The target is TusC, a sulfurtransferase complex subunit from Aeromonas: MSKKIAFICSRGPHGHAAGREGLDALLATSAMTDELALFLIGDGVLQLVKEQQPATILQRHYAPTFKMLELYDIEEVYVCADSLAERGLTVDDLLIPVESLPRQELARRWAQCSTHISF

The starting design is a 66-residue minibinder: RRYDGLSRKEALELLKELYEEYKKDPSKIDPEILYYIGKLIEDFERNPGSEKLYRIMKRMIEYLDQ

Predicted starting complex, target first:
């Protein structure tokens, strides 16, 4: 079992502050350790979509926040390929380069992490 | 990198200066970016020996200078 901390995002950017609180925790943790990874599954894959031109300002508001992943050198970002396909998306639709994995492989990888933080 | 020569003190001082200037005219910056500038300053002041935070400060300054 790895000492790595898994941040698991299953919620989309719409309509609440959970994405911001989760991102704050990820960035703060990344300043203290490199032993972390971000896993995007379900509606969480929408957090990184390039053209978040929302009906609401909140969705647009969060897109610049995910630029912070690039600035903080958070490189272990994995997305559920099945979740992307279900929403008509591919990795090319995302703001940053990420590794796309089948659902079962994604779950296998985060299960190897010793700590899990869901948001 | 354009700002690789900044010392830790110089990087912190420049980032604080940028932070204060953007607070005076917030229309020039995305409010979420401004928020994370402040958090980065706080985090570095709590752990000024962090090599990673030093690198992140320099990268933030470079980003803001675009």
């Amino acid at each position: 079992m790895s000492k790595k901390i898994a941040f698991i995002c299953s919620r989309g950017p719409h309509g609440h502050a959970a994405g911001r609180e989760g991102l704050d925790a990820l960035l703060a943790t990344s300043a203290m350790t490199d032993e972390l990874a971000l896993f995007l599954i379900g509606d969480g894959v929408l957090q990184l979509v390039k053209e978040q031109q929302p009906a609401t300002i909140l969705q647009r508001h969060y897109a610049p926040t995910f630029k912070m992943l690039e600035l903080y050198d958070i490189e272990e970002v994995y997305v559920c390929a099945d979740s992307l396909a279900e929403r008509g998306l591919t990795v090319d639709d995302l703001l940053i380069p990420v590794e796309s994995l089948p659902r079962q492989e994604l779950a296998r990888r985060w299960a190897q992490c010793s700590t899990h933080i869901s948001f | 990198r354009r700002y690789d020569g900044l010392s830790r003190k110089e990087a912190l001082e420049l980032l604080k200066e940028l932070y204060e200037e953007y607070k005076k005219d917030p229309s020039k910056i995305d409010p979420e970016i401004l928020y994370y500038i402040g958090k980065l300053i706080e985090d570095f002041e709590r752990n000024p020996g962090s090599e990673k935070l030093y690198r992140i400060m320099k990268r933030m300054i470079e980003y803001l200078d675009q």

The target's site is mostly helical, with nonpolar L23, L27, A28, A31, P64, M68 and L71 alongside aromatic Y72 and charged R20, D24 and D73. The binder faces it with helices 2 and 3. All structures and outcomes here are computed, not measured, and may be mistaken. Every substitution is made in the binder, on the current lead (the best design so far).

## Design 1

Binder R59, in helix 3, hydrogen-bonds to the backbone of target E70 and L71 and forms a salt bridge with D73. What does R59N do?

The design ranks about the same and is not kept. N59 hydrogen-bonds to the target's L71 backbone and D73, while binder R55 takes over the salt bridge, which probably compensates.

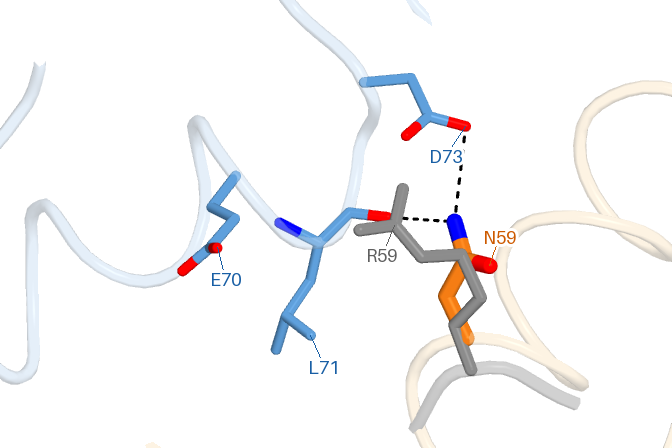
R59N beside target E70, L71 and D73, with the old side chain gray, the new one orange and target residues blue. Only one of the repeated predictions is pictured each time, with dashes for its possible hydrogen bonds; only those that persist from model to model count as bonds in the text.

## Design 2

In helix 2, binder I33 rests on target P64, and binder L40 grazes target Y72. How do I33V and L40M fare together?

They rank lower. M40 sits against target Y72, but V33 only skims target P64 and M68, a loss that may outweigh the gain.

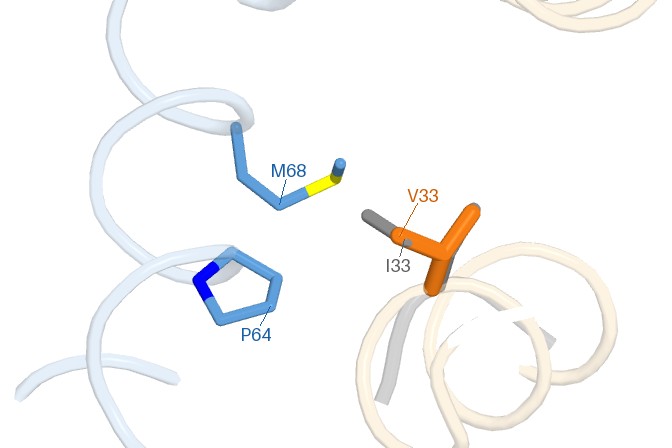
I33V beside target P64 and M68.

## Design 3

Binder loop residue S50 lightly touches target A31. What follows from S50N?

It is computed to be favorable and joins the current lead. The longer amide side chain hydrogen-bonds to the backbone of target A31, probably anchoring the loop.

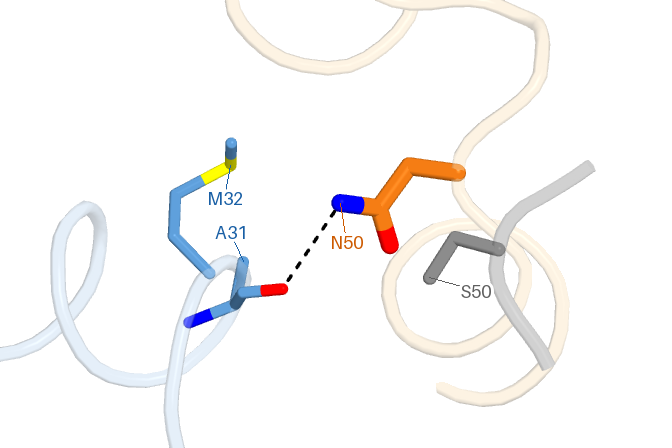
S50N beside target A31 and M32.

## Design 4

Binder Y36, in helix 2, lies against target L23, L27 and M68, while binder I56, in helix 3, meets target Y72. What comes of Y36R with I56V?

The result is a better predicted binder, and both are kept. Those contacts persist, and R36 adds a salt bridge to target D24 and a hydrogen bond to the R20 backbone. Binder K52 trades its salt bridge with target D34 for contact with Y72. Arginine's nonpolar stem and charged tip may suit this mixed surface, though neither substitution is tested alone.

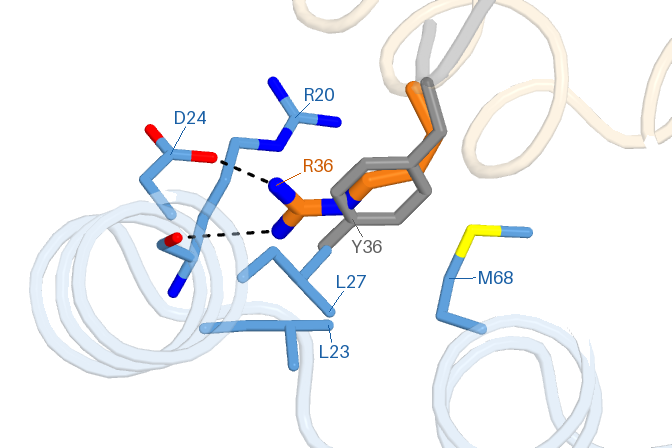
Y36R among target R20, L23, D24, L27 and M68.

## Design 5

Binder R36 now spans that mixed surface, and binder L53, in helix 3, leans on target A31. Where do R36Q and L53K place the design?

It ranks far lower. Q36 still reaches target D24 and M68 but loses R20, L23 and L27, and K53 only brushes target A31 and Y72. Reduced nonpolar contact is a plausible cause.

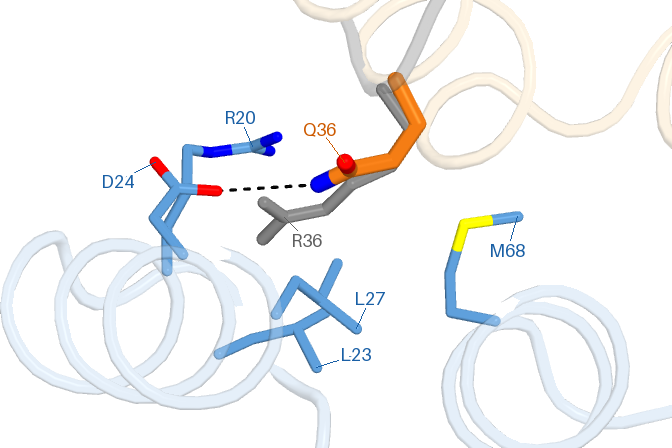
R36Q among target R20, L23, D24, L27 and M68.

## Design 6

Binder L40 skims target Y72, and binder R59 engages target L71 and D73. What is the effect of L40R with R59F?

The pair is computed to be strongly unfavorable. No reliable bound arrangement emerges, so contacts cannot explain the drop.

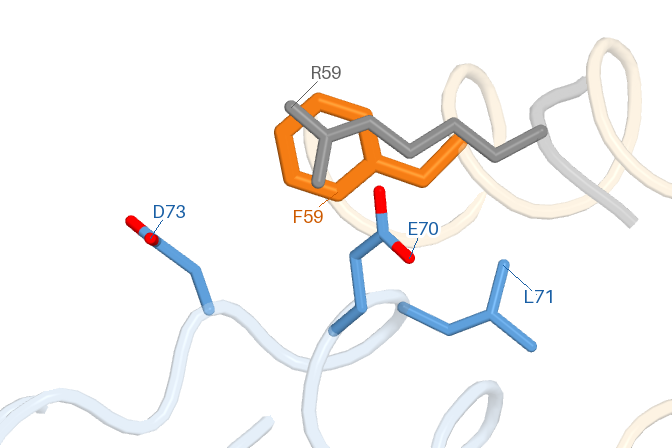
R59F beside target E70, L71 and D73.

## Design 7

Binder R1, in a loop, has no lasting target contact, and binder D43, in helix 2, just reaches target A28. How do R1S and D43M compare with the current lead?

They rank higher, and both carry forward. M43 nestles against target A28 and Y72, while S1 remains unengaged. That patch likely prefers a nonpolar side chain to a carboxylate, although D43M is not isolated.

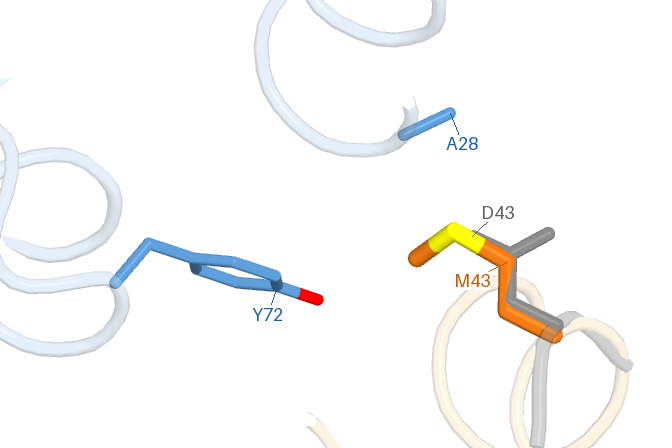
D43M beside target A28 and Y72.

## Design 8

Binder R36 bonds to target R20 and D24 and covers L23, L27 and M68. What happens with R36H?

The change is computed to be roughly neutral, and R36 stays. H36 retains only target L23 and M68, while binder I33 gains target K67. The salt bridge therefore appears dispensable.

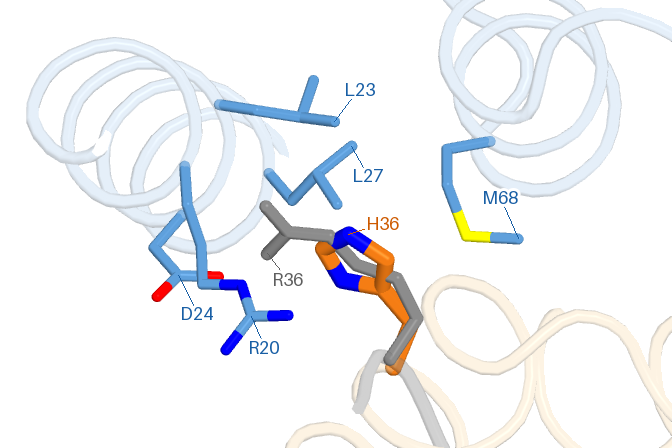
R36H among target R20, L23, D24, L27 and M68.

## Design 9

Binder K52, in helix 3, hydrogen-bonds to the backbone of target S30 and Y72, and binder L40 grazes the latter residue. What do L40I and K52M yield?

They give a far poorer predicted binder, with no dependable model of the complex. Methionine cannot donate lysine's hydrogen bonds, but no contacts are available to confirm that explanation.

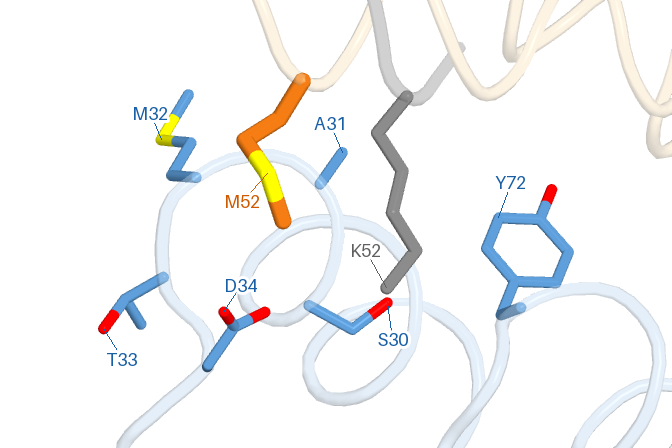
K52M near target S30, A31, D34 and Y72.

## Design 10

Next to binder K52 and its backbone bonds, binder L53 touches target A31. How does the aromatic pair K52F and L53Y do?

This design ranks lower. Both rings meet target A31, and F52 also meets target S30 and Y72. However, the hydrogen bonds from binder positions 50 and 52 vanish, and binder M43 leaves target Y72. Ring contact seems an inadequate replacement.

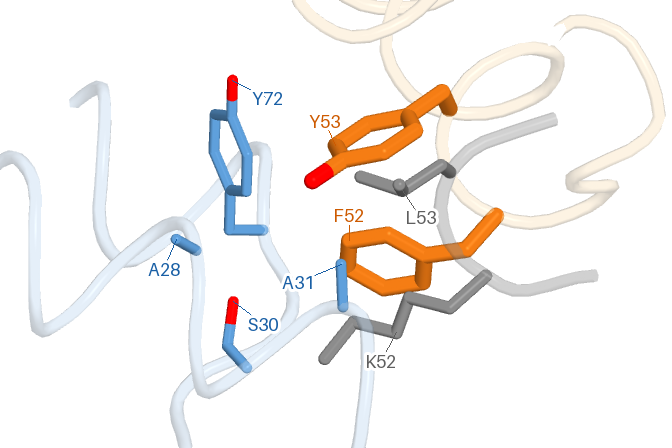
K52F and L53Y near target A28, S30, A31 and Y72.

## Design 11

Binder Y22, in helix 1, makes no consistent target contact, whereas binder R36 makes both polar and nonpolar ones. What results from Y22F with R36W?

The combination is computed to be unfavorable. F22 stays unengaged. W36 covers the same target residues as arginine without its polar bonds, and binder Y35 stops resting on target D24. The bulky ring may disturb its neighbor, though Y22F could contribute.

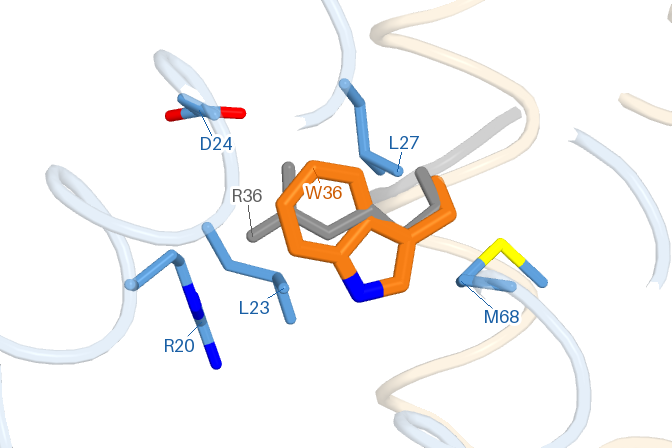
R36W among target R20, L23, D24, L27 and M68.

## Design 12

Binder E32, in helix 2, pairs with target R20 and touches P64, while binder R59 bonds to the target's E70 and L71 backbone. What about E32A with R59T?

A poorer predicted binder results. A32 touches target T65 instead, T59 meets target L71 without hydrogen bonding, and binder Y63 shifts from target K67 to L71. The missing polar bonds probably matter.

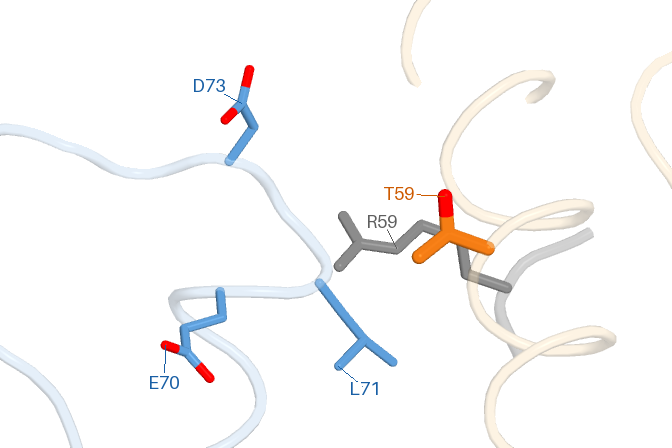
R59T beside target E70, L71 and D73.

## Design 13

Binder loop residue D30 skims target R60 and P64. Binder Y35, in helix 2, lies against target R20 and hydrogen-bonds to D24. How do D30E and Y35E rank?

They rank lower. E30 has no stable contact, although E35 forms a salt bridge with target R20, as binder K39 does with target D24. These charge pairs may not make up for the tyrosine.

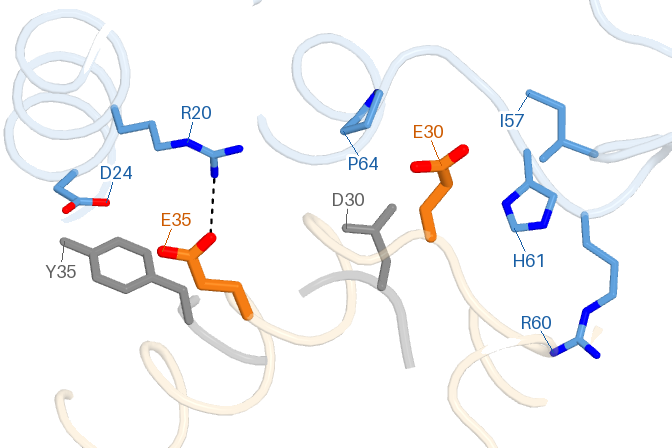
Y35E and D30E near target R20, D24, R60 and P64.

## Design 14

In helix 2, binder R36 pairs with target D24, which binder K39 only brushes. What do R36L and K39L bring?

The design ranks far lower. L39 rests against target D24, but L36 keeps only target M68. Lost coverage, and leucines in place of positive charges beside a carboxylate, could both be costly.

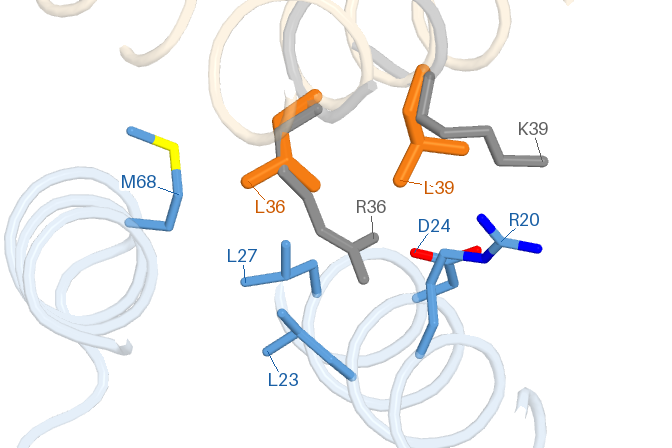
R36L and K39L among target R20, L23, D24, L27 and M68.

## Design 15

In helix 3, binder K52 bonds to target S30 and Y72, and binder M60 sits on target M68 and L71. What is the outcome of K52L with M60Y?

It is computed to be highly unfavorable. Y60 adds target Y72, but L52 gives up the backbone bonds and lies against target D73. Binder E32, R36 and M43 lose nonpolar contacts, and R36 nears the like charge of target R20, suggesting widespread disruption.

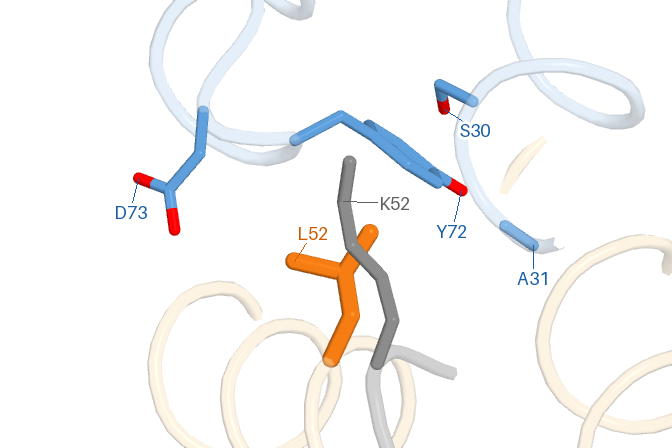
K52L near target S30, A31, Y72 and D73.

## Design 16

Binder R36 and R59 reach the target's backbone at R20 and at E70 and L71, respectively. How do R36S and R59I fare?

This is a much poorer predicted binder, and its placement on the target is uncertain. The shorter side chains may lack the reach, but contacts cannot settle this.

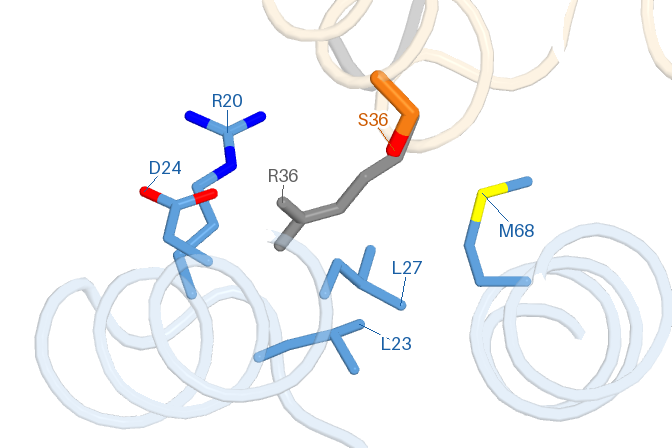
R36S, laid onto the earlier design's pose, among target R20, L23, D24, L27 and M68.

## Design 17

Binder E32 engages target R20 and P64, and binder M43 covers target A28 and Y72. What do E32N and M43W do?

The ranking hardly moves, and the current lead stands. N32 hydrogen-bonds to target R20 and keeps P64, while W43 extends its coverage to target D24 and L27. Both roles seem preserved, though opposing effects could be cancelling.

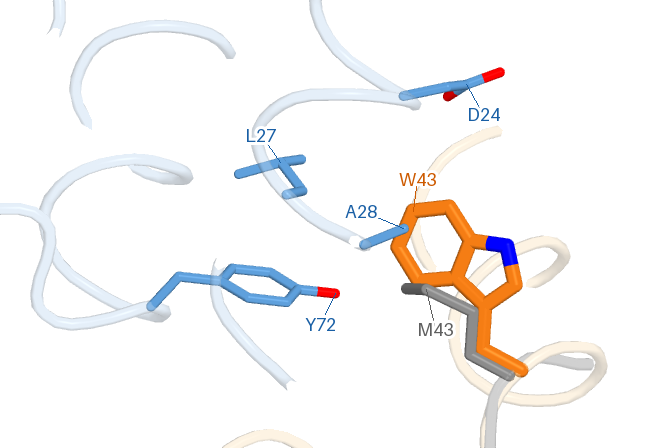
M43W beside target D24, L27, A28 and Y72.

## What this target wants

The best design carries R1S, Y36R, D43M, S50N and I56V, and ranks far higher than the start, with a confidently predicted interface: SRYDGLSRKEALELLKELYEEYKKDPSKIDPEILYRIGKLIEMFERNPGNEKLYRVMKRMIEYLDQ

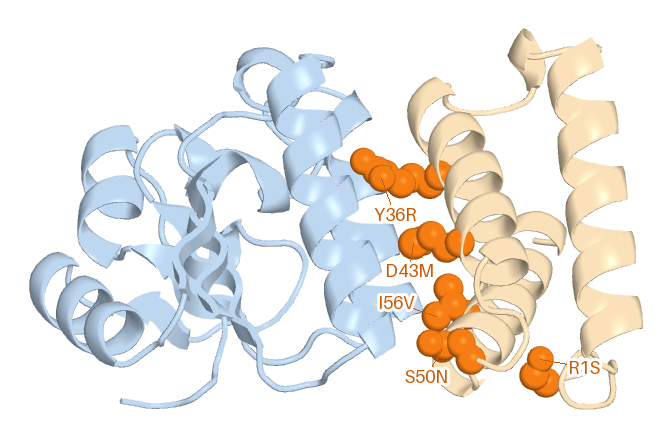
The final complex, with the target pale blue, the binder pale orange and side chains that differ from the start as orange spheres.

On binder helix 2, the predictions favor a polar partner for target R20 at position 32, tyrosine at 35, and a large nonpolar side chain at 43 against target A28 and Y72. Binder position 36 suits arginine or histidine, both of which reach target L23 and M68.

Further along the binder, they favor hydrogen-bond donors to the target's backbone: asparagine at 50, lysine at 52, and arginine or asparagine at 59. Binder L53, V56, M60 and Y63 supply close contact with target A31, Y72, M68, L71 and K67.

Designs rank lower with nonpolar replacements at binder position 52 or 59, glutamate at 35, or glutamine, leucine, serine or tryptophan at 36, as does every design that replaces L40. These cautions all come from paired substitutions, so the blame for any single one remains uncertain.